Mutating a minibinder against 8-oxo-dGTP diphosphatase from Lactobacillaceae

Target sequence: MADEQNDIVIRQATRDFKLRVTGVLLDAAGNIAVNTAPQQDCVFLPGGKVKFGETSQAAIVREFIEELGIIVRAERLLAVTENLFSIAEKQVTEIGMTWLVTRVNQTQWGARDGWEQAVIWRSPTALDDLKPVVLQPVLRDLPLQPVHLMYHQK

Starting binder sequence: MVNVWLIEEEGLPVLIVSIKFKKSNAKEVLKEAMSNLDPMMKEEKDDPDVQELGEEAKRRVREAMKNPKRLLNDDGRGKLLLTLRRER

Folding the sequences together gives this model.
């Protein structure tokens, strides 16, 4: 698959690597846009895999177009995470880059509103179910400089 | 599905076009995308930068129509995302 073949991933029989980007989008009240994971009973930031030939900054802009149908600007990098966990007996190493994003002024032809109803808006203090858990303190108090976070499931 | 956005970066227009399609309707959706650029271009008829970007978007879509299979993923869905800026 041409588009998925450009993802920066390594897939092996019992091990995966992924390079992922996520975005923090705030509404006027300071609530954060999140998506649900029904099979995991958790929430997560909008985002996706970074592709070969694009920066994480470009990737988050693309992902917000694809997932939410809106144009954002990547304002600054908030965090780099190393997330080591297992799913279905597969060992996963995930590098995540989390960007603060803002919606830009835009004129649109085509599909319209509805993006705000397609996500869940959460107070920064109501994110106990957000994964990866190491991001929760970052979202409660956005840092001025990027932080490096590590999570190793044991 | 076809979406067209016009935004501004540092005083210059940026045209963003997002086109999603299936294997079964790829040519039809891509053709529709070219005509869906017309309302944007008509509304901005007095901006030569926007006109140039709109014509470039049409050219890019026309090229994609020659071989839409290159844009399909494993489940038979495809997409084309264009972000076009004025060139120097």
């Amino acid at each position: 698959m041409a588009d998925e073949q450009n993802d920066i991933v390594i897939r092996q029989a019992t091990r995966d690597f992924k390079l992922r980007v996520t975005g923090v989008l705030l509404d006027a009240a300071g609530n954060i846009a999140v998506n649900t994971a029904p099979q995991q009973d958790c929430v997560f930031l909008p985002g996706g895999k970074v592709k070969f030939g694009e920066t994480s900054q470009a990737a988050i802009v693309r992902e917000f177009i694809e997932e939410l149908g809106i144009i954002v600007r990547a304002e600054r990098l908030l965090a780099v995470t190393e997330n080591l966990f297992s799913i279905a007996e597969k060992q996963v190493t995930e590098i995540g880059m989390t960007w603060l994003v803002t919606r830009v002024n835009q004129t649109q032809w085509g599909a319209r509103d509805g993006w705000e109803q397609a996500v869940i808006w959460r107070s920064p203090t109501a994110l106990d179910d957000l994964k990866p858990v190491v991001l929760q303190p970052v979202l409660r108090d956005l840092p001025l400089q990027p932080v490096h976070l590590m999570y190793h499931q044991k | 599905m076809v979406n067209v956005w016009l935004i501004e970066e540092e005083g210059l227009p940026v045209l963003i076009v997002s086109i999603k399609f299936k294997k079964s309707n790829a040519k039809e959706v891509l053709k529709e995308a070219m005509s869906n650029l017309d309302p944007m271009m008509k509304e901005e008829k007095d901006d030569p930068d926007v006109q140039e970007l709109g014509e470039e978007a049409k050219r890019r879509v026309r090229e994609a129509m020659k071989n839409p299979k290159r844009l399909l993923n494993d489940d038979g869905r495809g997409k084309l995302l264009l972000t076009l800026r004025r060139e120097r």

All structures and binding effects described here are computed predictions, and none comes from a laboratory measurement.

1. Can you say whether the binder attaches to the target better after K42E? Result: No, it is predicted to attach about as before. Position 42 lies in the binder's first helix, where neither lysine nor glutamate keeps up any contact with the target, which probably explains why reversing the charge matters so little. The starting sequence remains the working design.

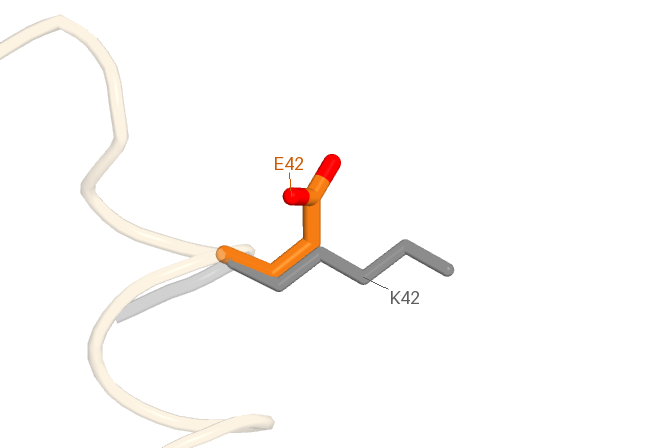
K42E is shown with the old side chain in gray and the new one in orange; target residues, blue in the close-ups, are too distant to appear here. These views use one predicted model apiece and draw its polar contacts as dashes; the description keeps to bonds found in a majority of the models.

2. Were the binder to carry L6F, how would it fare? Result: Far worse than the working design, the prediction says. Leu6, in the binder's first strand, makes a backbone hydrogen bond with target Thr107 and rests against target Trp109. With phenylalanine, the binder cannot be placed reliably on the target. The bulky ring may not fit, though there are no dependable contacts to confirm it. Leu6 stays.

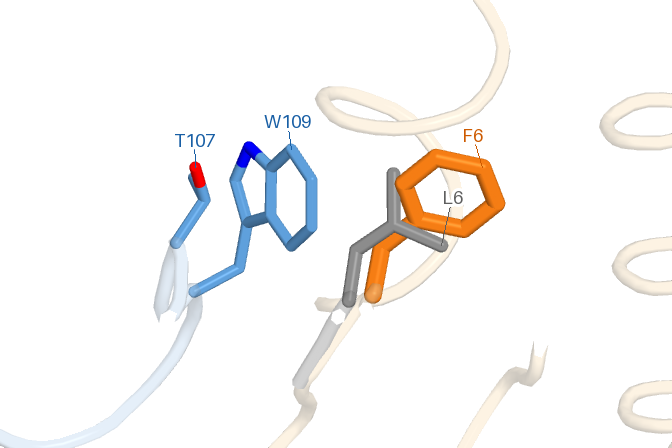
L6F is shown with target Thr107 and Trp109.

3. What does P39E + L72F do to recognition of the target? Result: Predicted recognition improves. In the binder's first helix, Pro39 only grazes target Trp109, whereas the longer Glu39 lies against it. In a binder loop, Leu72 brushes target Ala2, and Phe72 has no lasting contact. Binder Met1 also gains contact with target Ala111, while binder Asn73 leaves target Glu4. Better cover for Trp109 is a plausible cause, but neither mutation is tested alone. Both enter the working design.

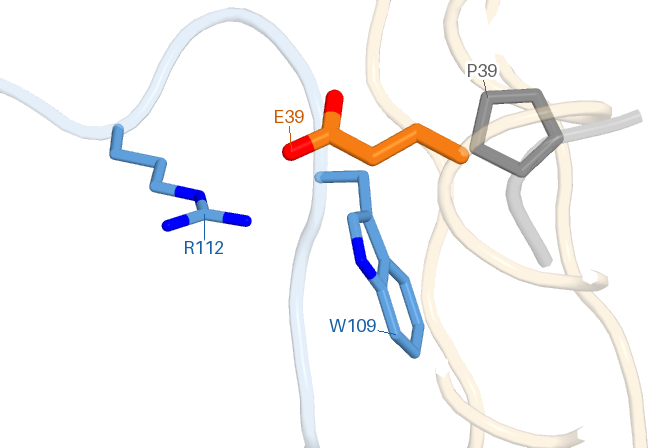
P39E is shown with target Trp109 and Arg112.

4. Is binding enhanced by E44V? Result: No, predicted binding is essentially unaltered. Glu44, in the binder's first helix, hardly reaches target Trp109, and valine does settle against the ring. A nonpolar side chain suits that surface, yet the added contact brings no evident benefit, and the candidate is set aside.

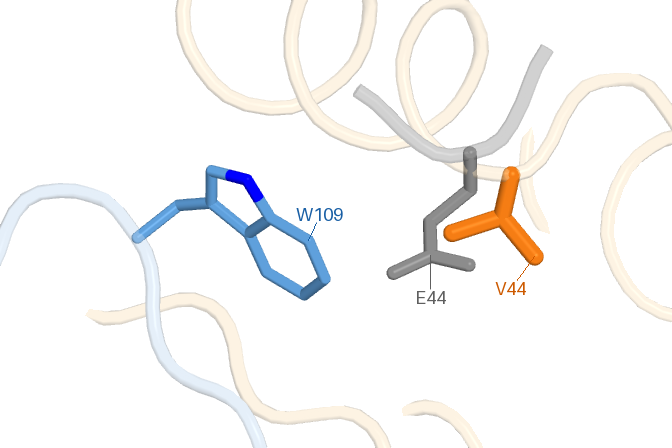
E44V is shown with target Trp109.

5. How about N36T: is it worth making? Result: Probably, yes, as a gain in binding is predicted. Asn36, in the binder's first helix, skims target Trp109 and Gly110, while threonine packs against Trp109. Binder Glu44 now meets that ring too, and binder Asn3 gains a hydrogen bond to the backbone of target Ala111, although binder Lys20 stops packing against target Glu66. Threonine's methyl group may help the helix nestle around the tryptophan. N36T joins the working design.

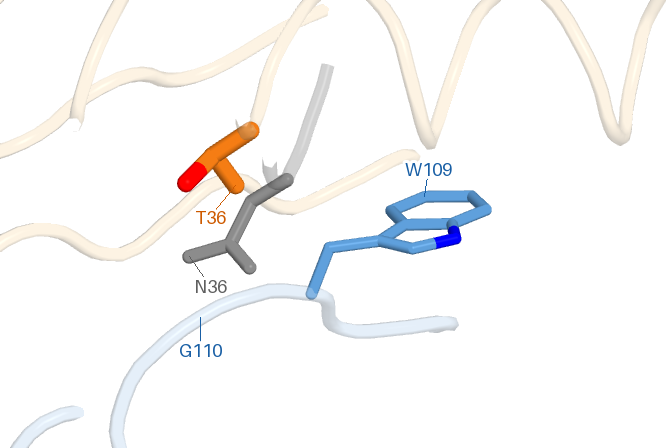
N36T is shown with target Trp109 and Gly110.

6. Would you say the binder attaches better after D74S? Result: No, modelled attachment is about as before. Asp74 sits in a binder loop without a stable target partner. Serine forms hydrogen bonds with target Glu4, including through the backbone, and packing returns between binder Asn73 and target Glu4 and between binder Lys20 and target Glu66. Such hydrogen bonds may merely replace bonds to water. The working design keeps Asp74.

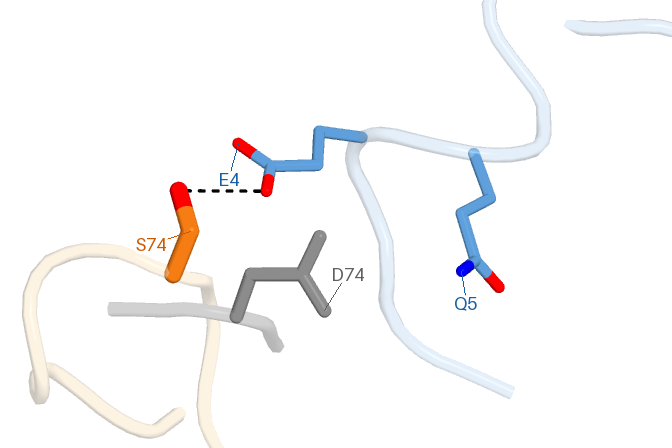
D74S is shown with target Glu4 and Gln5.

7. If the binder carried L6V, how would it compare with the working design? Result: The two are predicted to be on par. Valine preserves both the backbone hydrogen bond with target Thr107 and the contact with target Trp109. This strand position seems to accept a smaller aliphatic side chain much more readily than a large aromatic one. Leu6 is retained.

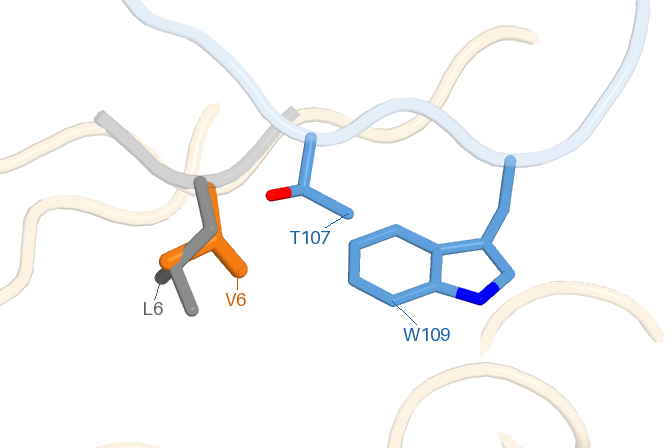
L6V is shown with target Thr107 and Trp109.

8. Can you work out how V2E affects recognition? Result: Computed recognition looks essentially the same. Val2, in the binder's first strand, pairs with target Ala111 through a backbone hydrogen bond, and glutamate does likewise. Binder Lys20 also regains its packing against target Glu66. The bond at position 2 uses no side-chain atoms, which may explain the tolerance. V2E is not carried forward.

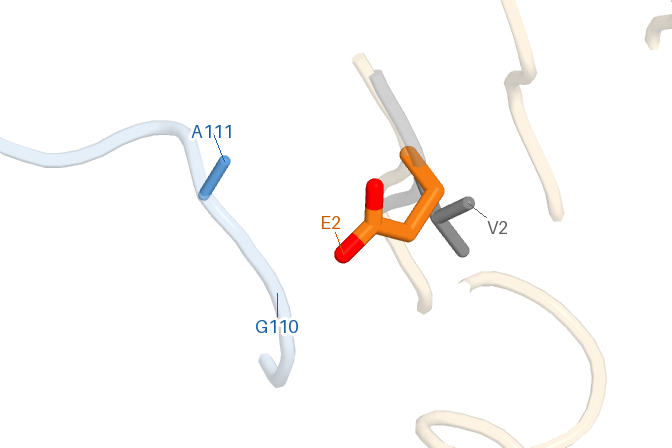
V2E is shown with target Gly110 and Ala111.

9. Does the D74E candidate have enhanced binding? Result: No, binding is expected to be essentially unchanged. Where the binder's Asp74 has no persistent contact, the longer glutamate brings its negative charge near target Glu4. Like charges repel, but a loop side chain may be mobile and hydrated enough to soften the cost. Asp74 stays.

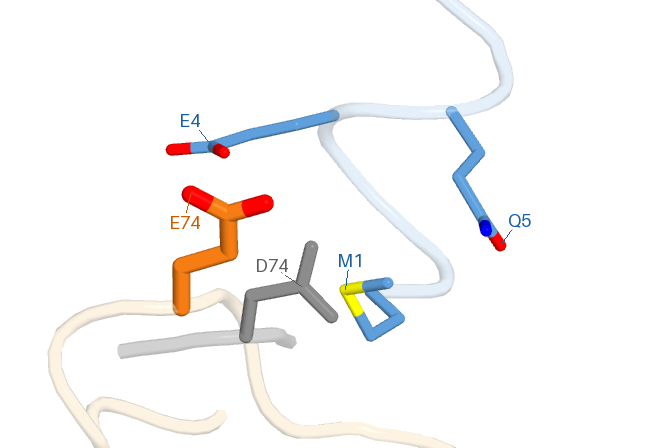
D74E is shown with target Met1, Glu4 and Gln5.

10. Is K20L a mutation worth having? Result: Probably not; binding is predicted to fall. Lys20, in the binder's second strand, donates a hydrogen bond to the backbone of target Glu66. Leucine's side chain cannot do that and finds no steady contact in exchange, so the lost polar link is the likely cost. The working design keeps Lys20.

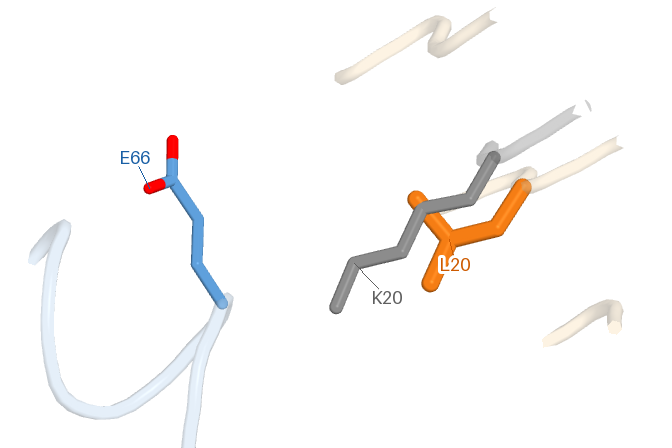
K20L is shown with target Glu66.

11. After E43A, does the binder attach better than before? Result: No, the prediction is about the same. Glu43, in the binder's first helix, both hydrogen-bonds to target Trp109 and leans on it. Alanine keeps only the packing, which suggests that this hydrogen bond adds little. The mutation is not adopted.

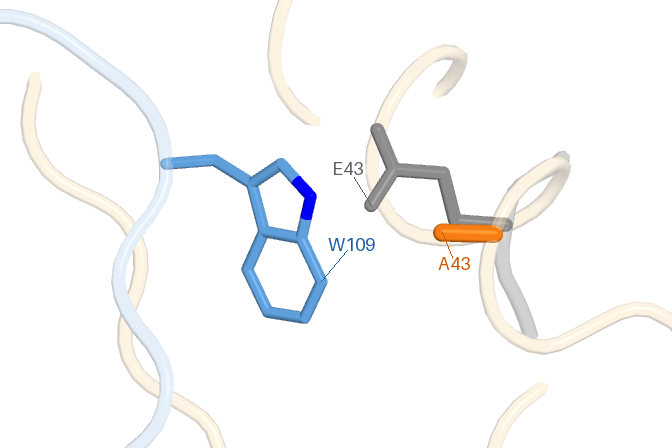
E43A is shown with target Trp109.

12. Were the binder to carry W5L + E43V, where would it stand? Result: It is predicted to bind worse than the working design. Trp5, in the binder's first strand, spreads across target Ile65, Gly69, Ile71, Gln106 and Gln108, whereas leucine reaches only Ile71 and Gln108. Binder Val43 keeps the packing against target Trp109 but loses the hydrogen bond. Binder Ile16 gains contact with target Ile65, and binder Lys20 a salt bridge with target Glu67, without making up the difference. Since E43A loses the same hydrogen bond harmlessly, suspicion falls on W5L, though valine could have its own cost in a helix. Neither is kept.

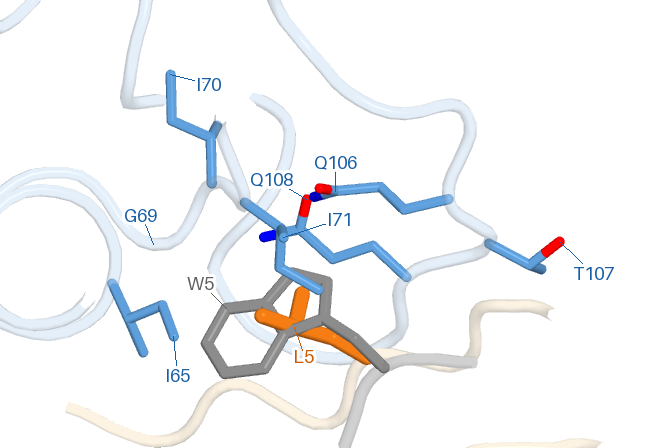
W5L is shown with target residues including Ile65, Gly69, Ile71, Gln106 and Gln108.

13. What is the effect of I7T + D74E on recognition? Result: Predicted recognition suffers greatly. Ile7, in the binder's first strand, sits against target Ile71, Val104 and Gln106. Threonine retains Gln106 and hydrogen-bonds to the backbone of target Asn105, but gives up the nonpolar partners. Binder Glu74, like Asp74, holds no contact. D74E alone is neutral in this same working design, so I7T is the likely cause, presumably because a hydrogen bond cannot repay the lost hydrophobic packing. Both mutations are dropped.

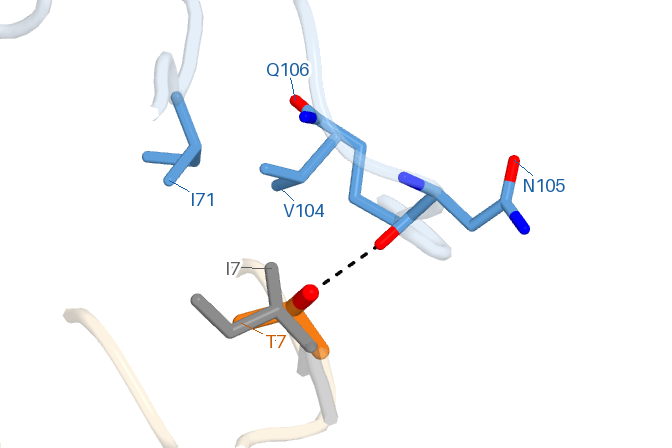
I7T is shown with target Ile71, Val104, Asn105 and Gln106.

14. Does E44L enhance binding to the target? Result: No, modelled binding is essentially unaltered. The binder's Glu44 has rested against target Trp109 since N36T, and leucine does the same. As with valine earlier, a greasier side chain at this helix position appears to offer nothing extra. Glu44 remains.

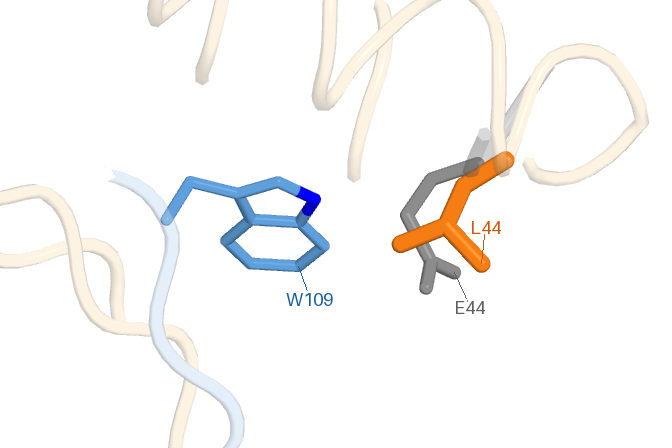
E44L is shown with target Trp109.

15. What about S18F: is it worthwhile? Result: Probably, yes; stronger binding is predicted. Ser18, in the binder's second strand, scarcely meets target Ile65, while phenylalanine lies against both Ile65 and Glu66 on the target helix. The hydrogen bonds from binder Asn3 and Lys20 to the backbones of target Ala111 and Glu66, respectively, disappear. The surface buried by the ring apparently outweighs those losses, and S18F enters the working design.

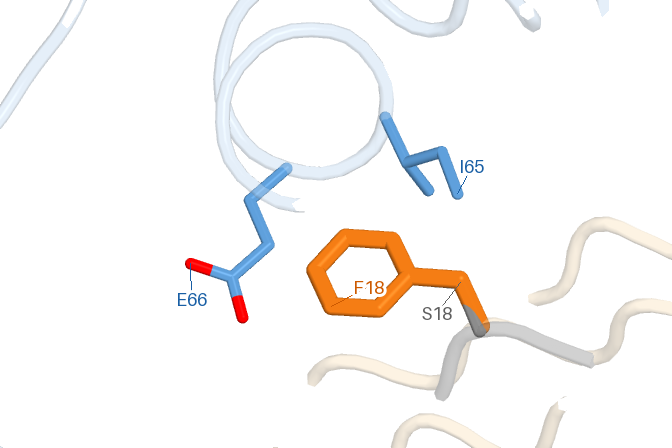
S18F is shown with target Ile65 and Glu66.

16. Can you tell whether the binder attaches better with L6D? Result: No, it is predicted to attach less well. Aspartate keeps leucine's backbone bond with target Thr107 and still touches target Trp109. Binder Trp5 gains a hydrogen bond to target Gln106, and binder Asn3 loses its packing against target Ala111. The contacts at position 6 do not explain the decline, but holding a charge against the ring, partly away from water, may be costly. Leu6 stays.

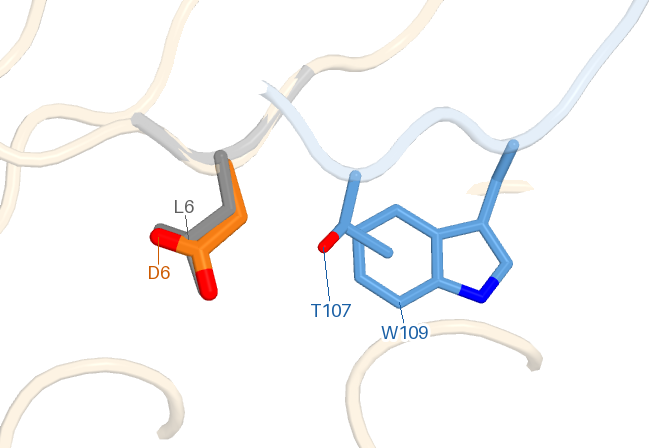
L6D is shown with target Thr107 and Trp109.

17. How would a binder carrying L6I fare against the target? Result: It is expected to be level with the working design. Isoleucine maintains the backbone pairing with target Thr107 and the packing against target Trp109, and binder Asn3 recovers its hydrogen bond to the backbone of target Ala111. Leucine, valine and isoleucine seem interchangeable here, and the working design is unchanged.

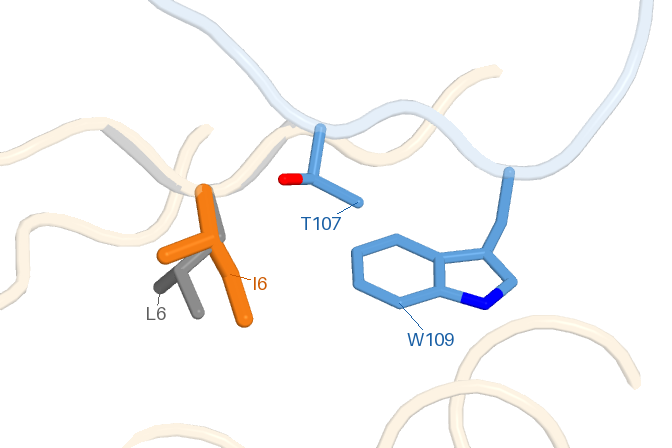
L6I is shown with target Thr107 and Trp109.

18. How does M40V + L81K affect the binder's recognition of the target? Result: Recognition is predicted to suffer. In the binder's first helix, Val40 contacts target Trp109 as Met40 does. In its third strand, Leu81 lies against target Arg62 and Ile65, but lysine only brushes Ile65. Binder Lys79 also loses its packing against target Asp3, while binder Trp5 gains a hydrogen bond to the backbone of target Gly69 and binder Asn73 meets target Ala2. Lost packing and a positive charge near Arg62 could explain the result, although M40V cannot be cleared without a separate test. Neither mutation is kept.

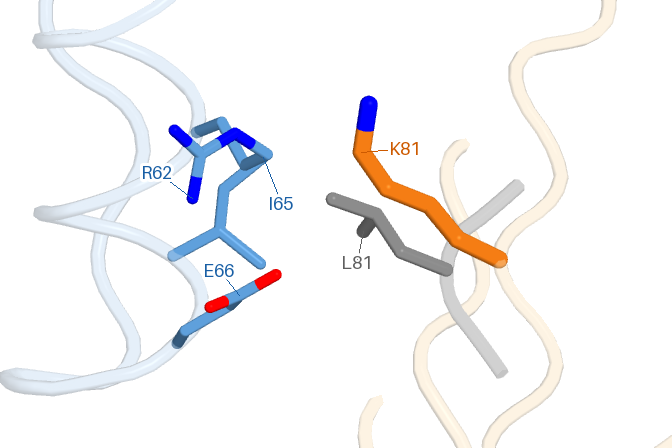
L81K is shown with target Arg62, Ile65 and Glu66.

The best design overall carries N36T + P39E + L72F + S18F. It is predicted to bind far better than the starting design, and its interface is modelled with confidence.

Final binder sequence: MVNVWLIEEEGLPVLIVFIKFKKSNAKEVLKEAMSTLDEMMKEEKDDPDVQELGEEAKRRVREAMKNPKRLFNDDGRGKLLLTLRRER

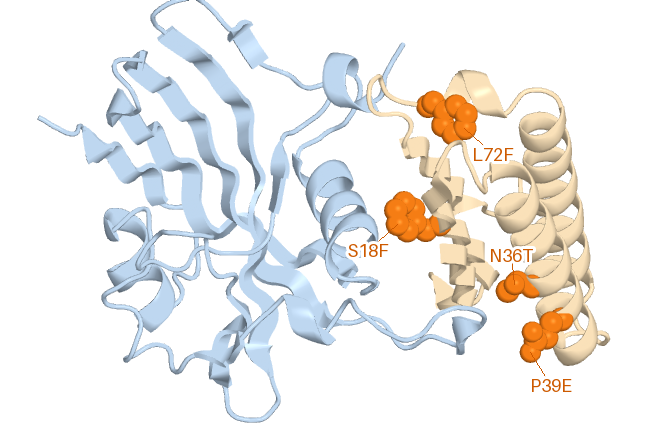
The whole final complex is shown with the target in pale blue, the binder in pale orange and the side chains that differ from the start as orange spheres.

So what does this target want from a binder? The predictions favor a first strand whose residues 2, 4 and 6 pair by backbone hydrogen bonds with target Ala111, Trp109 and Thr107. Along that strand they favor a branched aliphatic side chain at position 6, hydrophobic Ile7 against target Ile71 and Val104, and probably the broad ring of Trp5. Target Trp109 is best surrounded by binder Val4 and Leu6 together with helix residues Thr36, Glu39, Met40, Glu43 and Glu44. Among those helix residues, Thr36 has the clearest individual benefit, while positions 43 and 44 tolerate nonpolar replacements without gain.

Against the target helix, the predictions favor aromatic Phe18, lysine over leucine at binder position 20, and probably nonpolar Leu81. Binder Lys79 forms salt bridges with target Asp3 and Glu66, though its contribution is untested. The mutations tried at binder positions 2, 42 and 74 make little predicted difference. The choices to avoid, on these predictions, are phenylalanine or aspartate at position 6, a small polar residue at 7 and leucine at 20, along with, less certainly, a smaller side chain at 5 or a positive charge at 81.